Reading side-chain swaps in a minibinder against a DUF1934 protein

The target is a DUF1934 domain-containing protein from Negativicutes, possibly a single domain of it: MKNVVVTIIGTQKDEQKEESRIELITLGRCYSKNGVNYILYKDSEISGLEGVTTMLKVYDKQVTLVRTGSVEHKQDFRLGEKSRSAYVTPYGTMQMSIVTNSLEITSDSITGIKDLDISYELEMNGQWQSANTLSISIREESKRGY

The starting design is a 63-residue minibinder: MSKEERIKELREAARHIYNLFRYQLNGGKITPERLVKLAEQLLGREFTEEEIEVVEEEWERLQ

Here is the predicted structure of the unmutated complex.
Amino acid sequence: MKNVVVTIIGTQKDEQKEESRIELITLGRCYSKNGVNYILYKDSEISGLEGVTTMLKVYDKQVTLVRTGSVEHKQDFRLGEKSRSAYVTPYGTMQMSIVTNSLEITSDSITGIKDLDISYELEMNGQWQSANTLSISIREESKRGY
Amino acid sequence: MSKEERIKELREAARHIYNLFRYQLNGGKITPERLVKLAEQLLGREFTEEEIEVVEEEWERLQ
Repeated sequence: MKNVVVTIIGTQKDEQKEESRIELITLGRCYSKNGVNYILYKDSEISGLEGVTTMLKVYDKQVTLVRTGSVEHKQDFRLGEKSRSAYVTPYGTMQMSIVTNSLEITSDSITGIKDLDISYELEMNGQWQSANTLSISIREESKRGY
Repeated sequence: MSKEERIKELREAARHIYNLFRYQLNGGKITPERLVKLAEQLLGREFTEEEIEVVEEEWERLQ
């Protein structure tokens, strides 16, 4: 298990063509087990969703995002497929669906995964919300305190 | 449940949905009108005009 810096860049474009972007940088861990690459990090304090841990399970042609803690969510990303999930909160459950339009996975000999790039469309409770991108970059944490 | 507790729950649910779009959906932006609708769906009831104003106030605070 390796200590890594996880850089997460997200974009969203809604039906009004309004765009938004966020960049999050956090410490995480990565490891491989049975041919699957795992990336694990705790959601930042700026998320407003304290006590949530995110795990990315990276397969050859699929990524599974799992959130646990104060929310529970498991979302599959498979190229060209609509995948349904439930987003469970203390206040209730929202039904989510995504359609994955692109899925690019770049390997690394040290971290297992170097870059992950996903483009998808989001639907919530049967209603289209946005076109999204998710970019995750992994680098090994330096011994010199960064 | 007291009115104060109901208003607190409403603010927390609204903040949760906002943060879901903003951070968990990786840069999502939500309109105040959509936030009200999703919060109604999440809590399983229609909001009064006062409750709608609470959600809209919370949306403003989160900007």

The site is built mostly from the target's strands, where hydrophobic residues such as M94, M96, L122 and M124 lie alongside Y87 and the charged R67. Loops add L49, Y91 and N125. The binder meets this surface with its first helix, the following loop and its second helix.

All structures and binding outcomes here are computed predictions, not assay measurements. Each candidate is compared with the baseline, the best design so far, and every swap names a binder residue.

What verdict would you give H16N+R22N+Q41M+L42K for binding the target? Very unfavourable; predicted binding falls sharply. In the baseline's first helix, H16 rests on target L49, Y87, T89 and Y91, and R22 on target I22. In the second, Q41 hydrogen-bonds to target N125 and L42 lies against target residues 91 to 93. The candidate cannot be placed reliably, so its contacts are unknown and no single swap can be blamed.

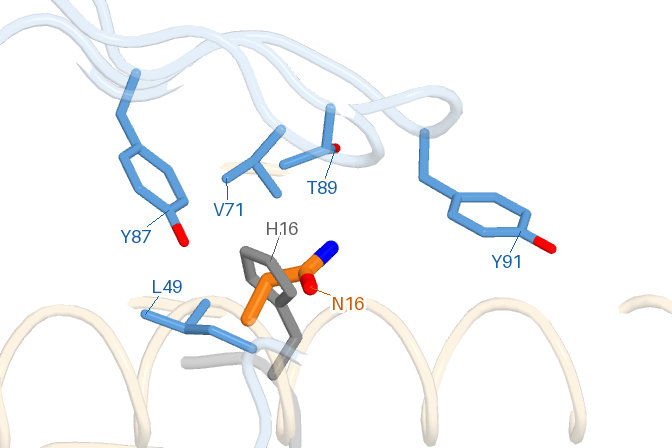
H16N near target L49, Y87, T89 and Y91, with the old side chain gray, the new one orange and target residues blue. Each close-up shows one of several predicted models, with close polar atoms joined by dashes; the text follows the consensus of the predictions, so the two can differ.

If we introduce A13K+Y23K+Q24R+G27S, does predicted binding go down? Yes, steeply. A13 in the first helix had touched target Y91, while the loop residues Y23, Q24 and G27 had hydrogen-bonded to target I46, R67 and S20, respectively. Added positive charge near target R67 could be repulsive, but with several swaps and no trustworthy pose, that is conjecture.

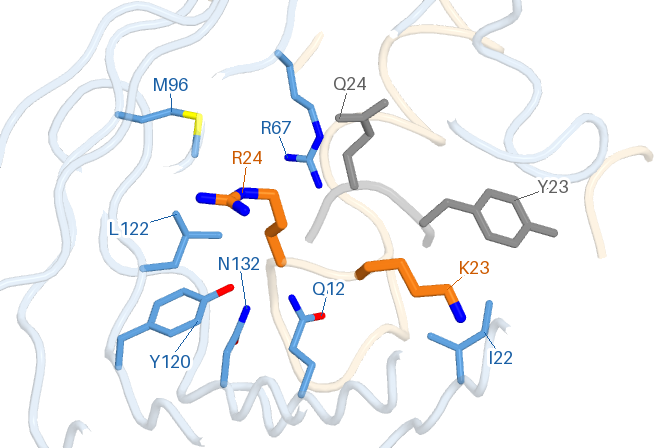
Q24R and Y23K laid onto the earlier pose, near target Q12, I22, R67 and M96.

Would H16Y be preferred over the baseline for engaging the target? Yes, it is predicted to bind better. Tyrosine keeps the histidine's packing on target L49, T89 and Y91, gives up Y87, and reaches S70, V71 and P90. Binder L20 also gains target M96 and M124. The larger ring probably covers this patch between loops more fully. H16Y joins the baseline.

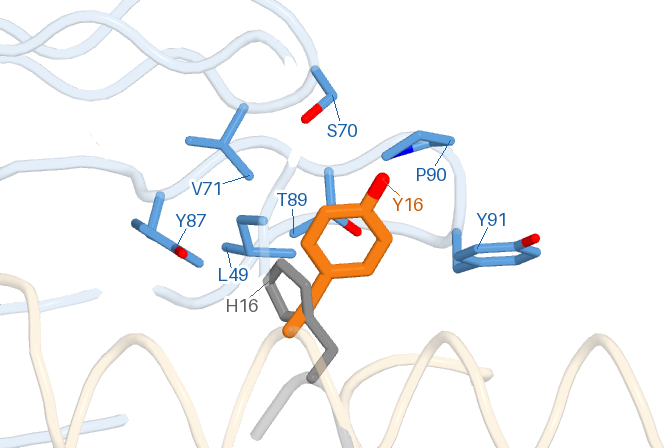
H16Y among target L49, S70, V71, T89, P90 and Y91.

How would you rate L43Q? Unfavourable; predicted binding goes down. Leucine in the second helix lies against target Y91, which glutamine only grazes. Binder E9 and E12 lose their hold on that tyrosine too, although A13 gains contact. A polar amide seems a poorer partner for the ring than a hydrocarbon side chain.

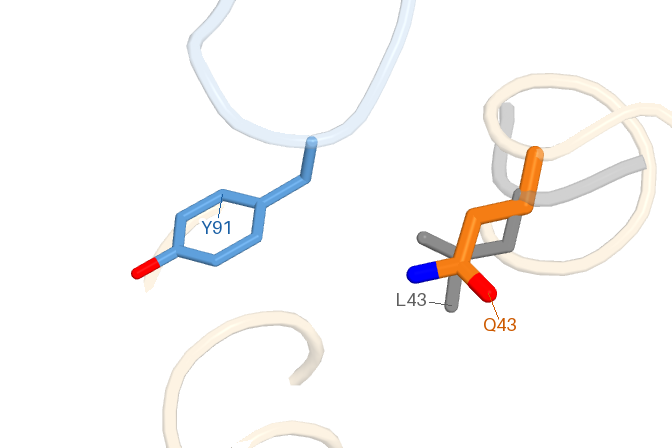
L43Q beside target Y91.

Does L20F lower predicted binding? No, it holds about steady. In the first helix, phenylalanine meets the same target residues as leucine: Y87, M96 and M124. Gains and losses elsewhere appear to cancel. This hydrophobic patch seems to accept a ring without rewarding it, and L20 stays.

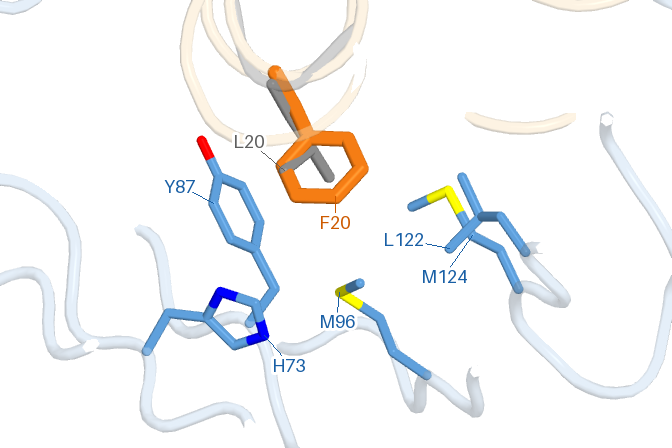
L20F near target Y87, M96 and M124.

Would the F21L candidate beat the baseline? No; neither is predicted to bind better. At this first-helix position, leucine keeps the phenylalanine's contact with target M124 but drops Q129, and binder R34 loses a salt bridge to target E15. A smaller hydrophobic group apparently suffices. F21 is retained.

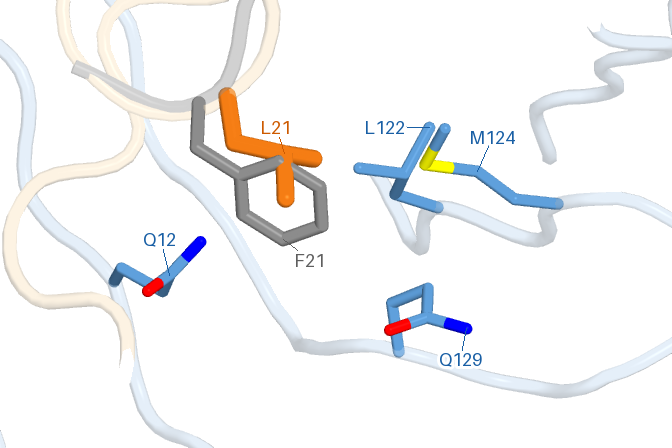
F21L near target M124 and Q129.

What is your verdict on Y23S? Favourable; predicted binding goes up. The loop tyrosine lay across target I22, L24 and S47, whereas serine hydrogen-bonds to target R67. Binder Q24 moves off R67 and onto target I8. A small polar residue may let the loop settle more comfortably, making up for the lost packing. Y23S is carried forward.

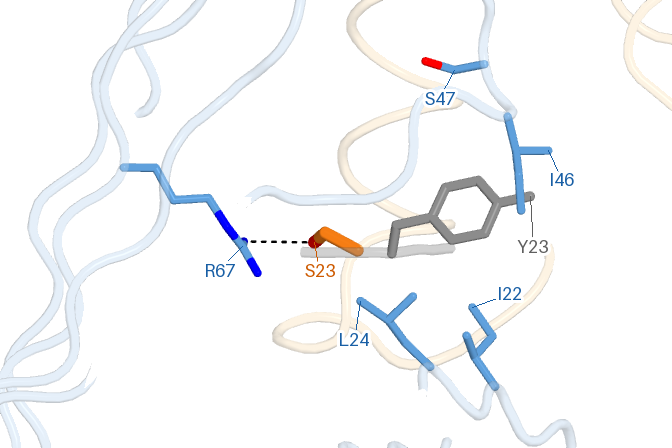
Y23S near target I22, L24, S47 and R67.

With L42I, is binding expected to go down? Yes, by a wide margin. In the second helix, isoleucine keeps target Y91, G92 and M94 but loses T93. The binder shifts, and its E9 and E12 let go of target Y91. Isoleucine branches closer to the backbone than leucine, which may seat the helix poorly in this baseline.

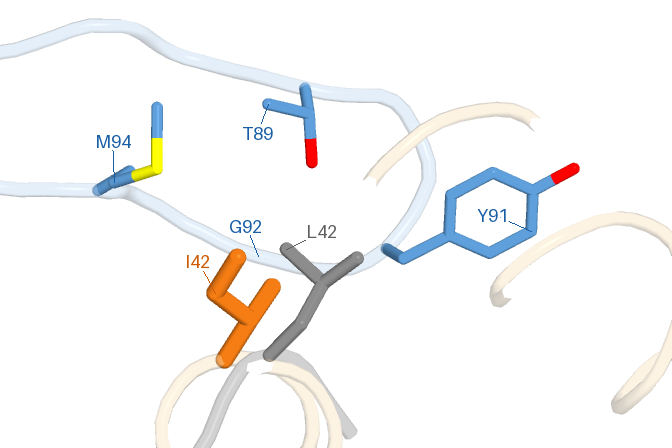
L42I near target Y91, G92 and M94, with the old binder laid onto the new pose.

Is G28A preferable to the baseline? No, the baseline is predicted to bind better. The loop glycine only skims target Q12, S20 and I22, and alanine skims Q12 alone. The pose changes, and binder S23 trades its side-chain hydrogen bond to target R67 for a backbone one. Glycine may matter for the loop shapes it permits more than for what it touches.

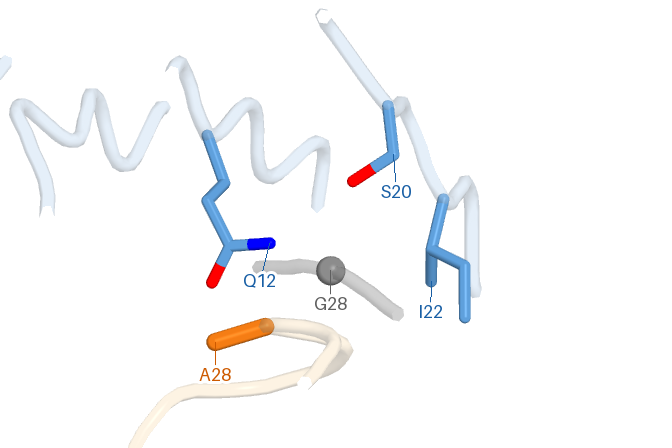
G28A near target Q12, S20 and I22.

What verdict would you give R22K+L25E+N26F+L42I? Favourable; predicted binding rises. The binder repositions, and its loop redistributes the work. L25 had rested on target F77 and Y120, while E25 forms a salt bridge with target R67 and packs against L134. N26 had touched target L122 and made a backbone hydrogen bond to N132, while F26 spreads over target Y87, M96, L122 and M124.

Position 22 remains marginal, and I42 again lacks target T93. Pairing opposite charges and burying a ring are plausible gains, but neither is isolated. L42I was costly alone, so its presence here does not show that it helps. All four swaps enter the baseline.

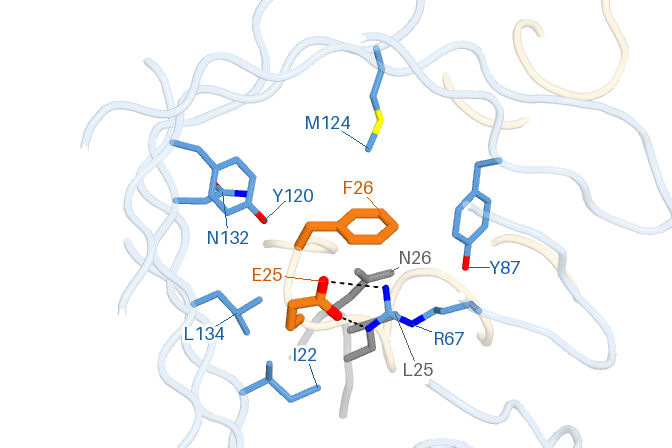
L25E and N26F near target R67, Y87, M124 and L134, with the old binder laid onto the new pose.

If we introduce E12N, does predicted binding drop? No, it is essentially flat. In this baseline, E12 in the first helix only brushes target Y91, and asparagine does the same. The negative charge seems to contribute little in this pose. E12 stays.

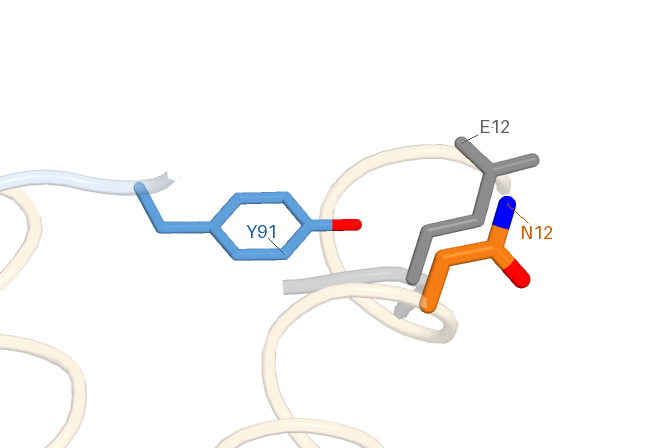
E12N beside target Y91.

Would E25G engage the target better than the baseline does? No, it is predicted to bind far worse. Glycine gives up the salt bridge to target R67, the packing on L134 and the backbone hydrogen bond to Q12. The binder shifts, and its F26 leaves target Y87. Glutamate probably anchors the loop, though glycine's extra flexibility could share the blame.

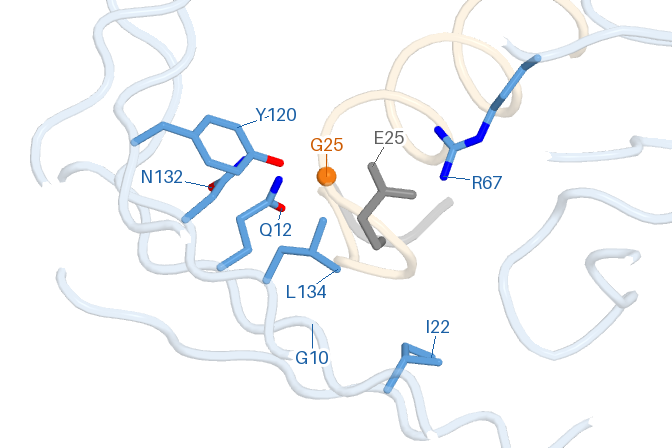
E25G near target Q12, R67 and L134.

How would you judge N19A? Favourable; computed binding improves. Asparagine in the first helix hardly meets target S47 and L49, whereas alanine sits against both. The pose adjusts: binder E9 and E12 regain target Y91, while Q24 loses hydrogen bonds to target R67 and Y87. A small, helix-friendly side chain probably lets the surfaces close together. N19A joins the baseline.

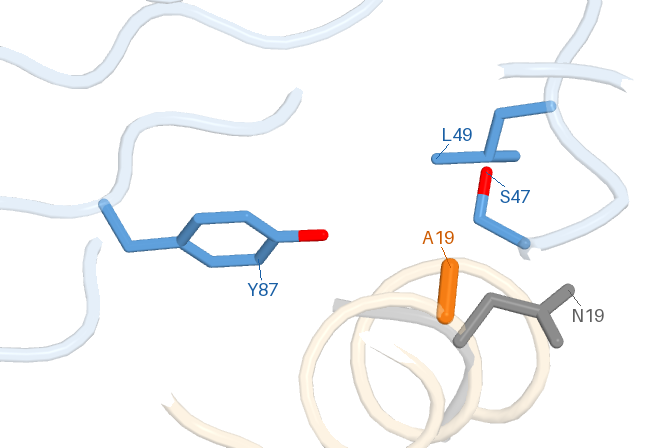
N19A near target S47 and L49, with the old binder laid onto the new pose.

Does predicted binding go down with L20I? Yes, it drops. Isoleucine keeps the leucine's contacts with target Y87, M94 and M124 but misses M96. Phenylalanine, which was tolerated earlier, did reach M96, so reach across this patch seems to matter as well as hydrophobicity.

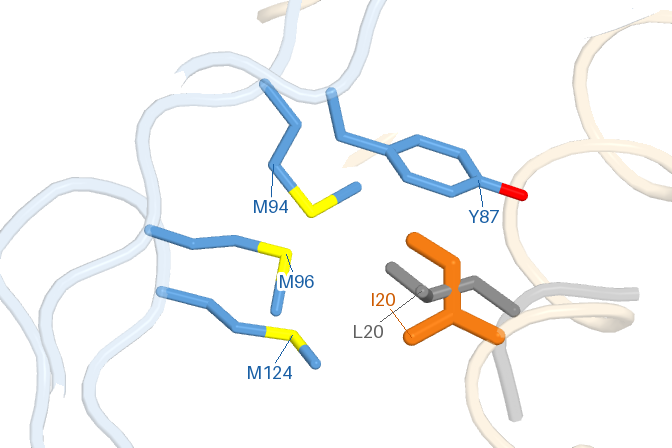
L20I near target Y87, M94, M96 and M124.

Would Y16D be preferred over the baseline? No, the baseline is predicted to bind much better. Aspartate holds on to target V71, T89 and the backbone hydrogen bond to Y87, but loses L49, S70, P90 and Y91. A short, charged side chain probably leaves this patch uncovered and is costly to shield from water.

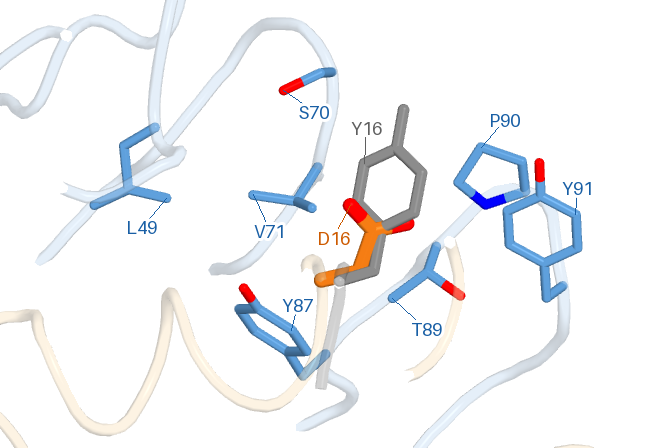
Y16D among target L49, S70, V71, T89, P90 and Y91.

What is your verdict on Q41R? Strongly unfavourable; predicted binding falls a long way. Arginine in the second helix still touches target N125 but lacks the glutamine's hydrogen bond. Binder I17 and L20 also lose target M94 and M124, respectively. The neutral amide seems better matched to N125, and the longer, charged group may disturb nearby packing.

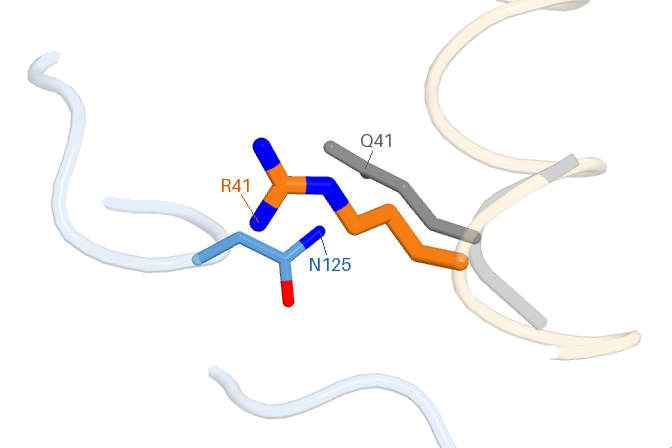
Q41R beside target N125.

If we introduce Y16V+K22R+F26L+Q41R, is binding expected to fall? Yes, heavily. The pose shifts, and V16 lies on target Y91, G92 and M94, away from most of the tyrosine's patch. F26 had packed among target L65, H73, Q75, F77, M96 and L122, of which L26 keeps only L122. R22 gains a hydrogen bond to target E45's backbone, and R41 trades target N125 for E15 and Q129. New polar contacts apparently cannot offset the lost packing, but the blame cannot be divided, and Q41R was already damaging alone.

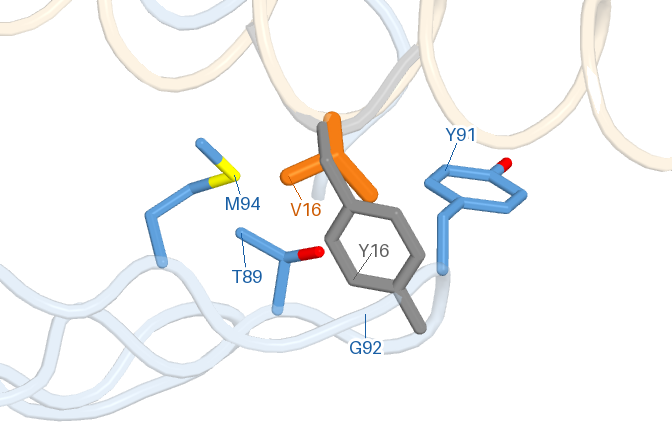
Y16V near target T89, Y91, G92 and M94, with the old binder laid onto the new pose.

Would the A13H candidate be preferred? No, it is predicted to bind far worse. Both residues touch target Y91 from the first helix. Farther away, binder E25 loses a backbone hydrogen bond to target N132, and F26 exchanges target L122 for Y120. Crowding beside Y91 is possible, but the contacts do not account for so large a drop.

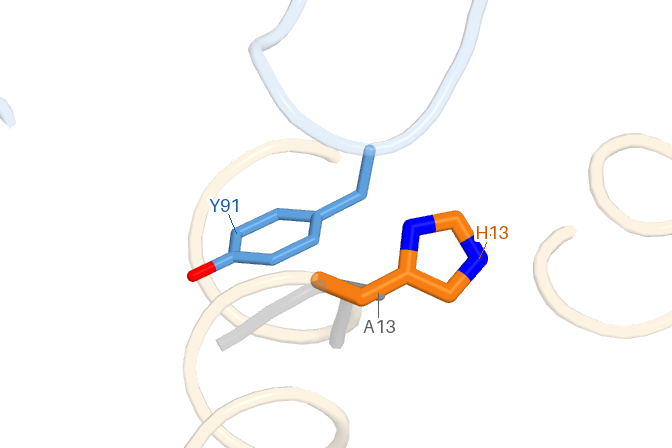
A13H beside target Y91.

The best design carries H16Y+N19A+R22K+Y23S+L25E+N26F+L42I. It has a confidently modelled interface and is predicted to bind far better than the start: MSKEERIKELREAARYIYALFKSQEFGGKITPERLVKLAEQILGREFTEEEIEVVEEEWERLQ

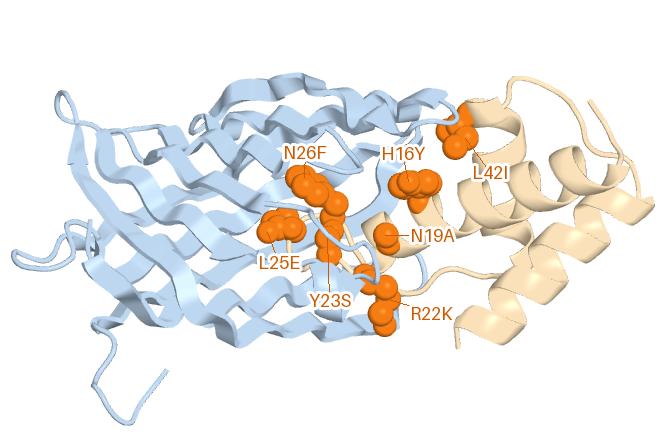
The whole final complex, with the target pale blue, the binder pale orange and side chains that differ from the start as orange spheres.

The predictions favour a binder whose first helix lies close against the target. That means tyrosine at binder position 16 to span target L49, V71, P90 and Y91, with small alanines at 13 and 19. Position 20 suits leucine, or phenylalanine in the setting tried, reaching target M96 and M124. Position 21 accepts either of these.

In the binder's loop, they favour serine at 23, glutamate at 25 to pair with target R67, and glycine at 28. Phenylalanine at 26 fills the pocket around target F77, M96 and L122, although its contribution was never tested alone. In the second helix, they favour glutamine at 41 for target N125 and leucine at 43 for target Y91.

The changes they disfavour are a short, charged residue at 16, histidine at 13, isoleucine at 20, glycine at 25, alanine at 28, arginine at 41 and glutamine at 43. Isoleucine at 42 calls for caution, since it is predicted to hurt alone and is carried forward only alongside a reworked loop.